# Interface substitutions in a minibinder against an antibiotic biosynthesis monooxygenase

Target, from an Acidimicrobiia bacterium: MRTITVQATIRQDHLDRFLTASIANARASVATEPGCRRFDIFGDDTDPARVGFNEIYDDDGAVEAHGESAHFAAWFAATDGMADQLVWATCRSLDSTAKARRDATGERSEDPPSTGGMVVYQARISVRPEDTDGFIASVTEQAHAAAAAEQGLLRFDINQNLDLSTEFWLYRVHTDADAAGDHAAAPYTAAHLDRYGGYYSDGALEPISGPNIWPPDTGW

Starting binder, 91 residues: MLEEEVLEFLEKEGIEYEVEDEEVIDYESPGKRVKAKRIEVELDLKDKEKVKKLKKFAEDMAQKYVMLYMAKIYNPEKKRKKIKAIFPVKE

This is the structural model for those sequences.
């Protein structure tokens, strides 16, 4: 599994056009690429000019097929000149809680009524080499504990940059802001951050925390 | 040492770079910040041989030294794709 993680800063007055083109690309990717599993688009609460993507592919061949697609070429042409910066990494997908949560119970969880917008978190973390294995183990344990305890956790993905083995990208999706707050307050979150929290404030690339944009919350 | 190794590699390979003064995470005390020099490299992704060498060098440095940042950067005004690698060094 490969994850492509993206952060973009969009020029003023281009955001709506950028999102329109990006949603078209995401929809075509999921609908027409057999190797594209997800293409998620989200925003940031503190800077409306910031947009994130989280894209999931079966393998390197699937990533290549996406890059060669007509809808990617159309997106690339349509968004020319719209971003001040667009940054991305291709990652090895180390772990994901999305399927394990539903399959692990053997019973259908009751979903709360839709009462608000979903909240997304995307962050890049770099660790020193001797902490790499410990960080992976710790954040994986946190993700698994969260999946077992939190009804409002939809996804917690742990990704490693293929080009730099000490760099990780985290991706979490919550049913709403209250669910995100429950995760932040959880003892397993505190335990992880007590050991590795110092790595989360490196300042090289700010995390995105904000609303889900596409796919819509109903049917995400 | 780290700075010398990085600059020697970049000059040998003919890779352009910029040096910026910055605060970085103290590798020996994560969560604290120290003054450092950041060596930033941008390559055109069409230069496949230099990109391949840079990726290998960056991974080798990550196994020896402090944090690196590596992501692909698109600059739409120049219609080129770049890889950005940052090799933080202490003063």
């Amino acid at each position: 599994m490969r994850t492509i993680t993206v952060q973009a800063t969009i020029r003023q007055d281009h955001l709506d056009r950028f999102l329109t083109a990006s949603i078209a690309n995401a929809r075509a990717s999921v609908a027409t690429e057999p190797g594209c599993r997800r293409f998620d688009i989200f925003g940031d609460d503190t800077d409306p000019a910031r947009v994130g993507f989280n894209e999931i592919y079966d393998d390197d061949g699937a990533v290549e097929a996406h890059g060669e697609s007509a809808h990617f070429a159309a997106w690339f042409a349509a968004t020319d000149g719209m971003a001040d910066q667009l940054v991305w990494a291709t990652c090895r997908s180390l772990d994901s809680t999305a399927k394990a949560r539903r399959d692990a119970t053997g019973e259908r969880s009751e979903d709360p009524p839709s009462t608000g917008g979903m909240v997304v978190y995307q962050a890049r973390i770099s660790v020193r080499p001797e902490d790499t294995d410990g960080f992976i183990a710790s954040v994986t344990e946190q993700a698994h504990a969260a999946a077992a305890a939190e009804q409002g956790l939809l996804r917690f993905d742990i990704n490693q940059n293929l080009d730099l083995s000490t760099e990780f990208w985290l991706y979490r999706v919550h049913t709403d802001a209250d669910a995100a707050g429950d995760h932040a307050a959880a003892p397993y979150t505190a335990a992880h951050l007590d050991r590795y929290g110092g790595y989360y404030s490196d300042g090289a690339l700010e995390p995105i925390s904000g609303p889900n944009i596409w796919p819509p919350d109903t049917g995400w | 040492m780290l700075e010398e190794e990085v600059l020697e590699f970049l000059e040998k390979e003919g890779i352009e770079y910029e040096v910026e003064d910055e605060e970085v995470i103290d590798y020996e005390s994560p969560g604290k910040r120290v003054k450092a020099k950041r060596i930033e490299v941008e390559l055109d992704l069409k230069d496949k041989e230099k990109v391949k060498k840079l990726k290998k060098f960056a991974e080798d440095m990550a196994q020896k030294y402090v944090m690196l940042y590596m992501a692909k950067i698109y600059n739409p005004e120049k219609k080129r794709k770049k890889i950005k690698a940052i090799f933080p060094v202490k003063e």

The binder's third strand pairs with the target strand carrying Leu86 and Trp88, beside a helix bearing target Phe76. Its second helix meets the target's Asp163–Thr166 loop, while binder residues 25–33 reach target Arg128 and Tyr199–Asp202.

All structures and binding effects described here are computed predictions and have not been measured. Each variant is compared with the baseline, the best design up to that point.

## The central strand and its flanks

Variant 1 combines I25F, E28F, R33Y and K79F, and predicted affinity decreases sharply. No reliable bound pose emerges. Aromatic rings replace binder Ile25, which rests against target Tyr199, Arg33, which hydrogen-bonds to the target's Ser201 backbone, and Lys79, which pairs with target Asp80. Added bulk and lost charge may both contribute.

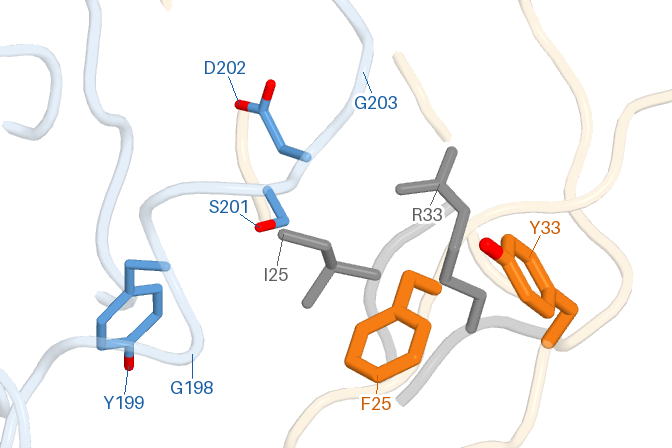
I25F and R33Y are overlaid on the baseline pose near target Tyr199, Ser201 and Asp202, with old side chains gray, new ones orange and target residues blue. These views use one predicted model apiece and draw its polar contacts as dashes; only those that persist from model to model count as bonds in the text.

Variant 2 carries Y69R and Y74H. Predicted affinity decreases steeply, and the binder's placement becomes uncertain. In the baseline, binder Tyr69 lies against target Arg124 and binder Tyr74 against target Phe76. Arginine could repel the first partner, while histidine offers the second less hydrophobic surface.

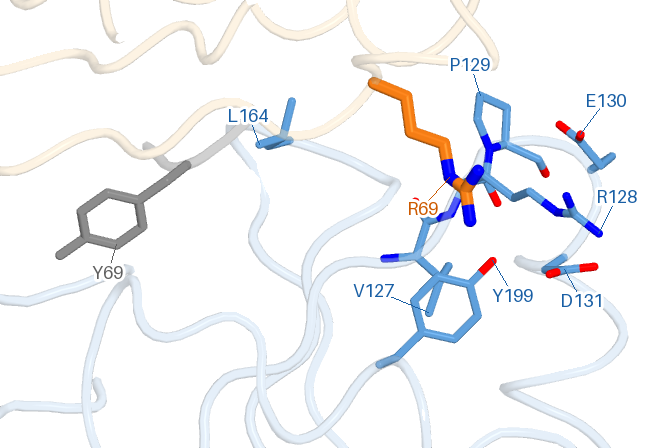
Y69R is overlaid on the baseline pose, with target Arg128, Pro129 and Glu130.

With K55T, M67Q, M70Y and K72S, variant 3 shows a large decrease in predicted affinity and no well-defined complex. Threonine cannot reproduce the salt bridge from binder Lys55 to target Asp163. The other substitutions alter side chains that contact target Ser126, Leu164 and Trp88, so the cause cannot be narrowed to one position.

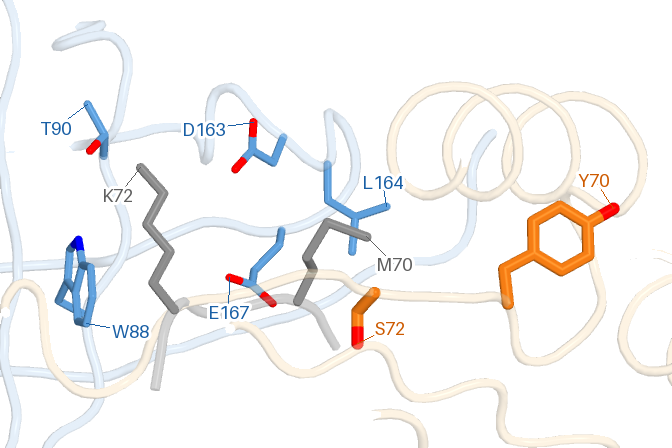
M70Y and K72S are superimposed on the baseline pose beside target Trp88, Asp163 and Leu164.

## The loops at either end of the strand

Variant 4 makes the single substitution Y65R, and predicted affinity increases. Binder Tyr65 only grazes target Pro129, whereas arginine forms a salt bridge with target Glu130. This pairing appears to outweigh both the nearby positive charge of target Arg128 and a lost hydrogen bond from binder Gln63 to target Ser165. The variant becomes the baseline.

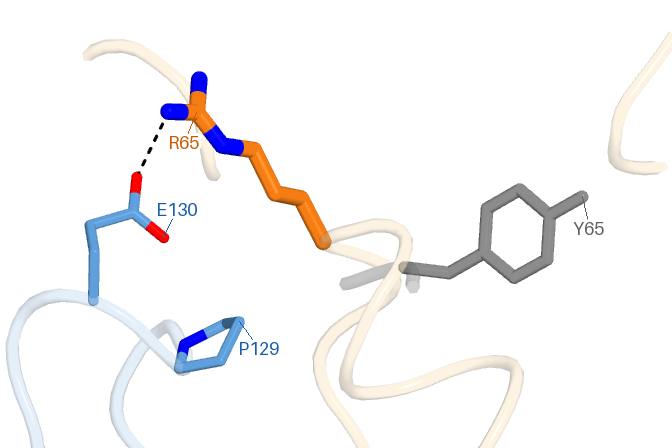
Y65R is shown with target Pro129 and Glu130.

Variant 5 pairs K72G with P76F; predicted affinity increases, and both are carried forward. Where proline makes little contact, binder Phe76 nestles against target Thr79, Asp80, Ala83 and Leu86. Binder Gly72 gives up lysine's salt bridge to target Asp163 and its packing against target Trp88, but keeps the backbone hydrogen bond to that tryptophan, which binder Leu45 now touches. Burial of the new ring is a plausible benefit, although neither substitution is tested alone.

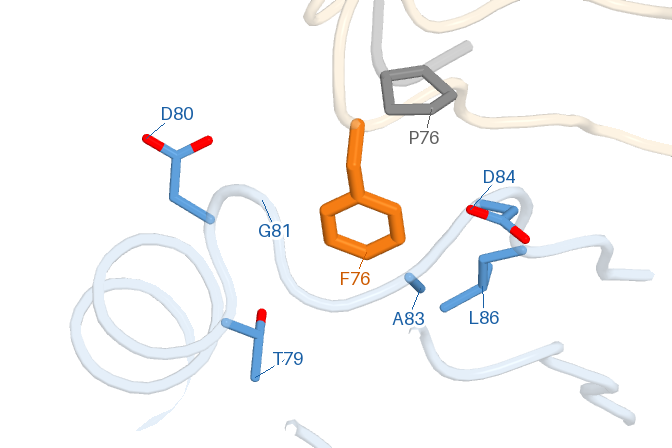
P76F is shown with target Thr79, Asp80, Ala83 and Leu86.

## Side chains in and around the paired strand

In variant 6, I73L and Y74N, predicted affinity decreases markedly. Binder Ile73 originally sits against target Val87, and binder Tyr74 both contacts target Phe76 and pairs with the target's Leu86 backbone. Their replacements make only glancing contact, suggesting that this end of the strand loosens.

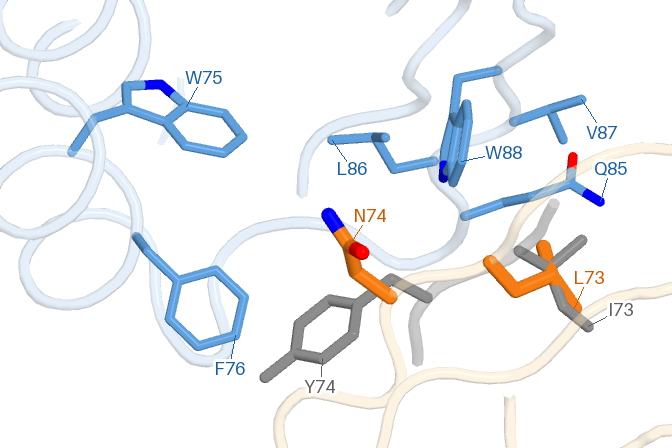
I73L and Y74N are shown with target Phe76, Leu86, Val87 and Trp88.

Variant 7 introduces E28R, R65Q, A71L and Y74K. Predicted affinity decreases greatly, leaving no dependable pose. Glutamine lacks the charge that pairs binder Arg65 with target Glu130, and lysine puts a charge where binder Tyr74 meets target Phe76. Binder Arg28 might also be repelled by target Arg128.

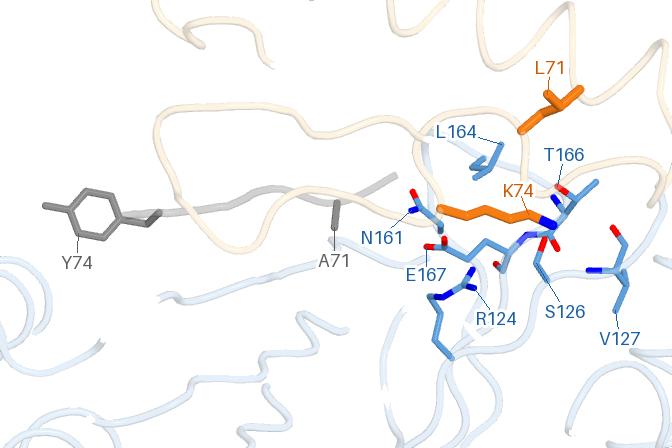
Y74K and A71L are overlaid on the baseline pose, with target Arg124, Asn161, Leu164 and Glu167.

Variant 8, L68I, leaves predicted affinity essentially unchanged and is not retained. Isoleucine preserves the hydrophobic contact with target Leu164, while the backbone hydrogen bond to target Ser126 disappears at little apparent cost.

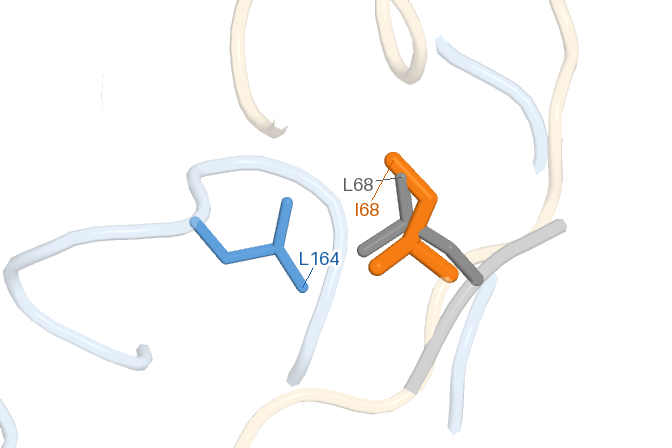
L68I is shown beside target Leu164.

Variant 9 combines L68W and N75K, giving a large decrease in predicted affinity. The binding mode is unresolved. Tryptophan may be too bulky for leucine's place against target Leu164, although an effect of the new lysine, at a position bordering target Asp84, cannot be excluded.

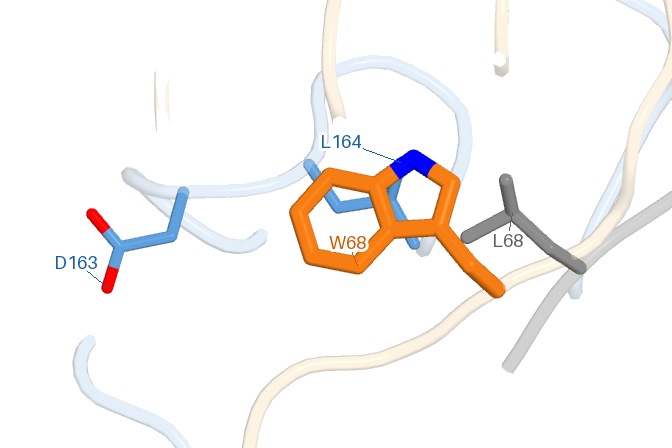
L68W is shown with target Asp163 and Leu164.

With Y27L, L68V and Y69F, predicted affinity increases, making variant 10 the baseline. Binder Leu27 keeps tyrosine's backbone hydrogen bond and packing with target Arg128. Binder Val68 still touches target Leu164, but its backbone bond moves from target Ser126 to Arg124. Binder Phe69 stays against target Arg124 and Leu205 while leaving Ala204. A subtly better fit is possible, but the contacts do not clearly explain the gain.

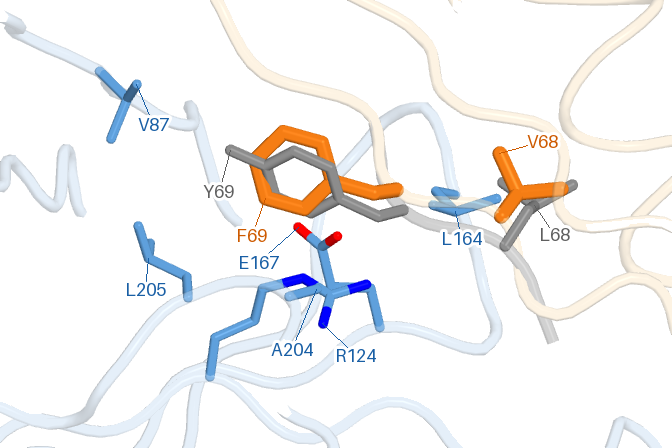
Y69F and L68V are shown with target Arg124, Leu164, Ala204 and Leu205.

Variant 11 carries F69Y, M70L, A71G and G72K. Predicted affinity stays about level, and the baseline stands. Binder Tyr69 regains target Ala204, and binder Leu70 reproduces methionine's contacts with target Asn161, Asp163 and Leu164. Binder Lys72 leans on target Trp88 as binder Leu45 leaves it, so gains and losses may cancel.

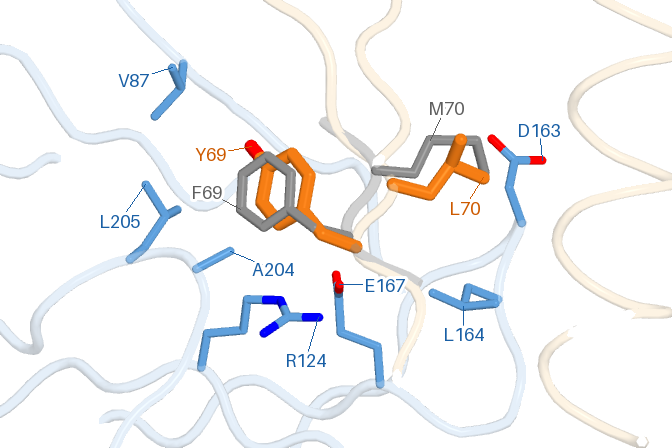
F69Y and M70L are shown with target Arg124, Asp163, Leu164 and Ala204.

## The second helix and the interface rim

For variant 12, E59F, M67I and A71M, predicted affinity decreases strongly. Binder Glu59 hydrogen-bonds to both the backbone and side chain of target Ser165, which a phenyl ring cannot do, and binder Gln63 also loses its bond to that serine. Binder Ile67 largely gives up methionine's contact with target Ser126. New packing between binder Met71 and target Val87 apparently cannot compensate.

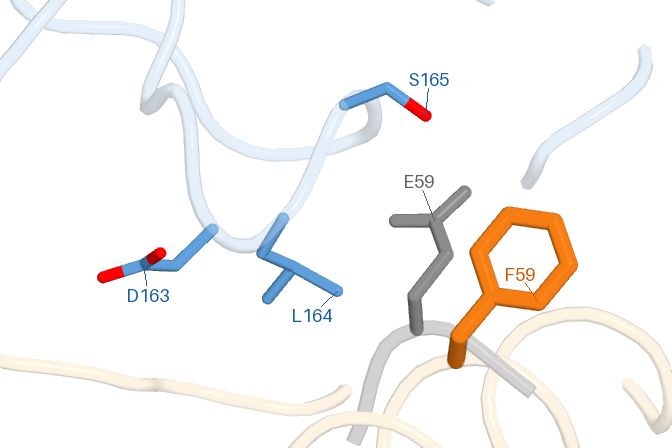
E59F is shown with target Asp163, Leu164 and Ser165.

Variant 13 introduces E28K, R33K and A62K. Predicted affinity decreases sharply, and the binder cannot be placed reliably. Binder Ala62 fits against target Thr166, where lysine may be too large. The charge reversal at binder position 28, near target Arg128, is another possible cause.

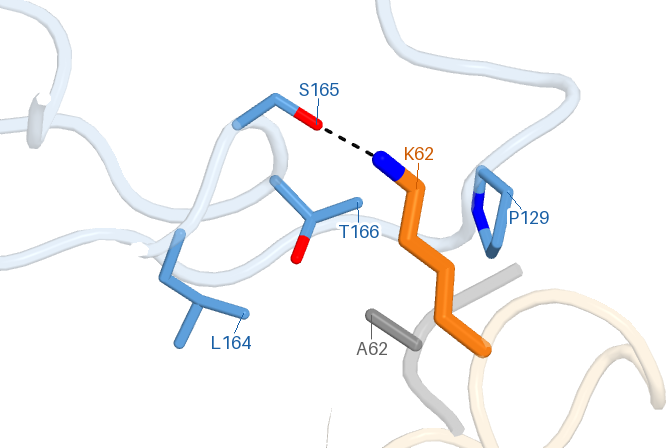
A62K is superimposed on the baseline pose near target Pro129, Ser165 and Thr166.

Variant 14 combines L27I, L45G, Y74I and K82R with little change in predicted affinity, and is not kept. Binder Ile27 preserves the contacts with target Arg128, while binder Gly45 loses target Trp88. Binder Ile74 maintains strand pairing and contacts target Phe76, Leu86 and Trp88, suggesting that hydrophobic character matters more here than an aromatic ring.

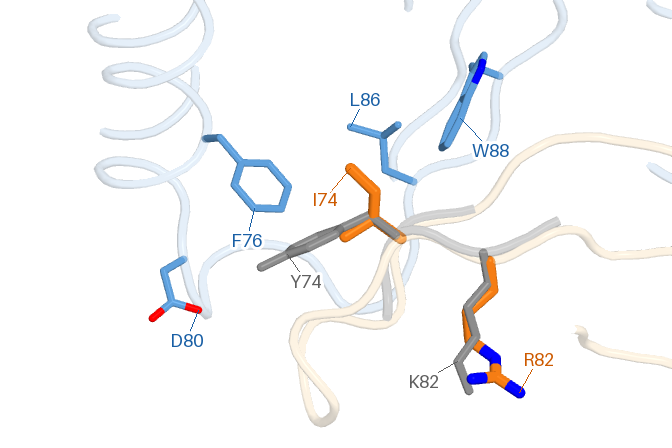
Y74I and K82R are shown with target Phe76, Asp80, Leu86 and Trp88.

In variant 15, A58G, E59G, E77P and K79E, predicted affinity decreases. The hydrogen bonds from binder positions 59 and 63 to target Ser165 vanish, and reversing the charge of binder Lys79 removes its salt bridge to target Asp80. Adjacent glycines may also destabilize the binder's helix.

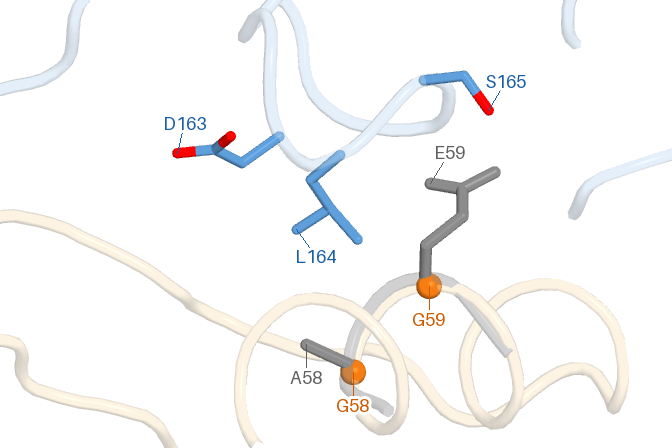
E59G and A58G are shown with target Asp163, Leu164 and Ser165.

Variant 16 contains R33K alone, and predicted affinity is about the same, so the baseline holds. Both side chains merely brush target Ser201, and a new backbone bond between binder Gly31 and target Gly198 brings no evident benefit. The loss in variant 13 therefore probably involves E28K, A62K or both.

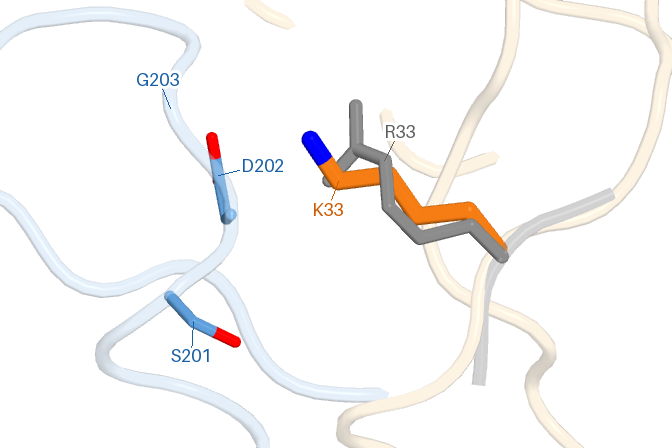
R33K is shown with target Ser201, Asp202 and Gly203.

Variant 17, R33W, has no appreciable effect on predicted affinity and is not adopted. Tryptophan adds packing against target Asp202, and the bond from binder Gly31 to target Gly198 appears again. This rim position seems to tolerate quite different side chains.

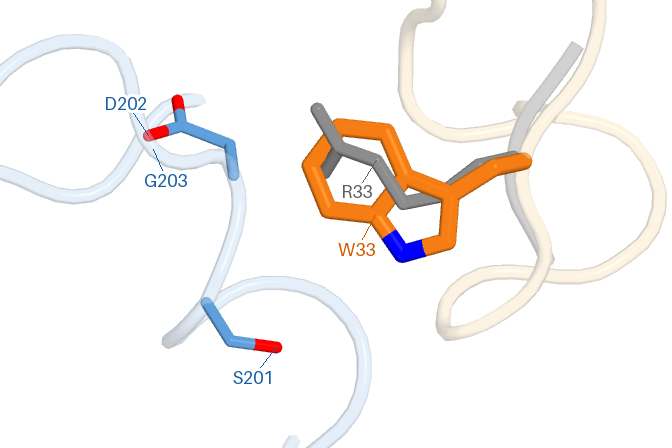
R33W is shown with target Ser201, Asp202 and Gly203.

Variant 18 carries E28D, D47Q, M70L and K81A. Predicted affinity increases, and it becomes the baseline. Binder Leu70 retains methionine's contacts with target Asn161, Asp163 and Leu164, while binder residues 28 and 47 make little or no contact before or after. Binder Ala81 loses lysine's packing against target Phe72 and Phe76. These contacts do not account for the gain, and M70L also occurs in the neutral variant 11.

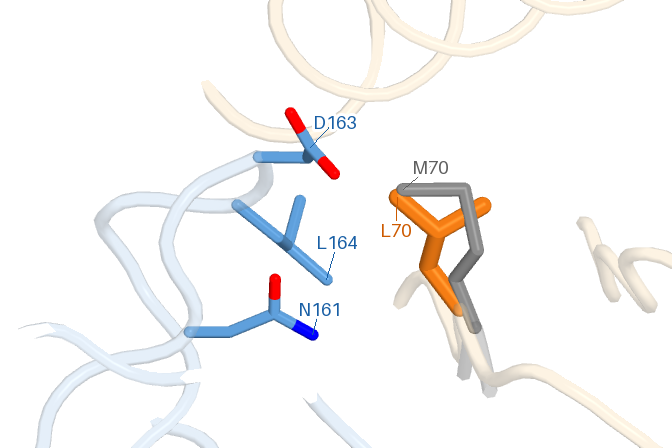
M70L is shown with target Asn161, Asp163 and Leu164.

## The whole interface

Variant 18 is the best design overall, with a large increase in predicted affinity over the start and a confidently modelled interface. It accumulates Y27L, E28D, D47Q, Y65R, L68V, Y69F, M70L, K72G, P76F and K81A.

Final binder: MLEEEVLEFLEKEGIEYEVEDEEVIDLDSPGKRVKAKRIEVELDLKQKEKVKKLKKFAEDMAQKRVMVFLAGIYNFEKKRAKIKAIFPVKE

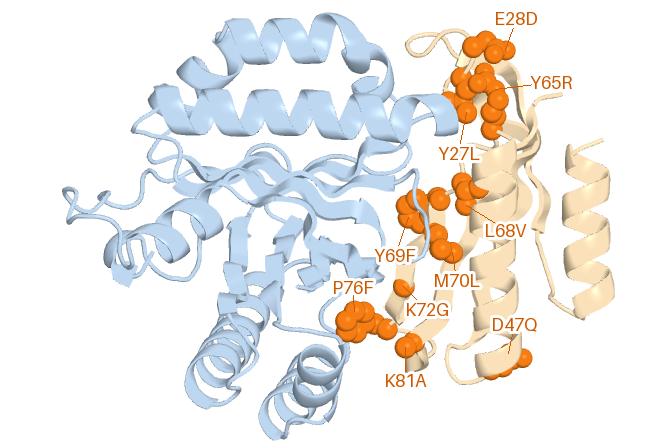
The final complex is shown with the target pale blue, the binder pale orange and side chains that differ from the start as orange spheres.

The predictions favor a binder whose positions 72 and 74 pair through their backbones with target Trp88 and Leu86, supported by hydrophobic side chains. On the binder, these are tyrosine or isoleucine at 74, phenylalanine at 76, a modest aliphatic residue at 68, an aromatic ring at 69, and leucine or methionine at 70.

Around this core, they favor polar partners: binder Glu59 and Gln63 for target Ser165, and binder Lys55, Arg65 and Lys79 for target Asp163, Glu130 and Asp80, respectively. Binder positions 27 and 33 accept some variety.

The predictions argue against small polar or charged residues at binder position 74, bulk at 62 or 68, positive charge at 28 or 69, and loss of the hydrogen bonds to target Ser165. Most of these preferences are inferred from combined substitutions; among the gains, only Y65R is isolated.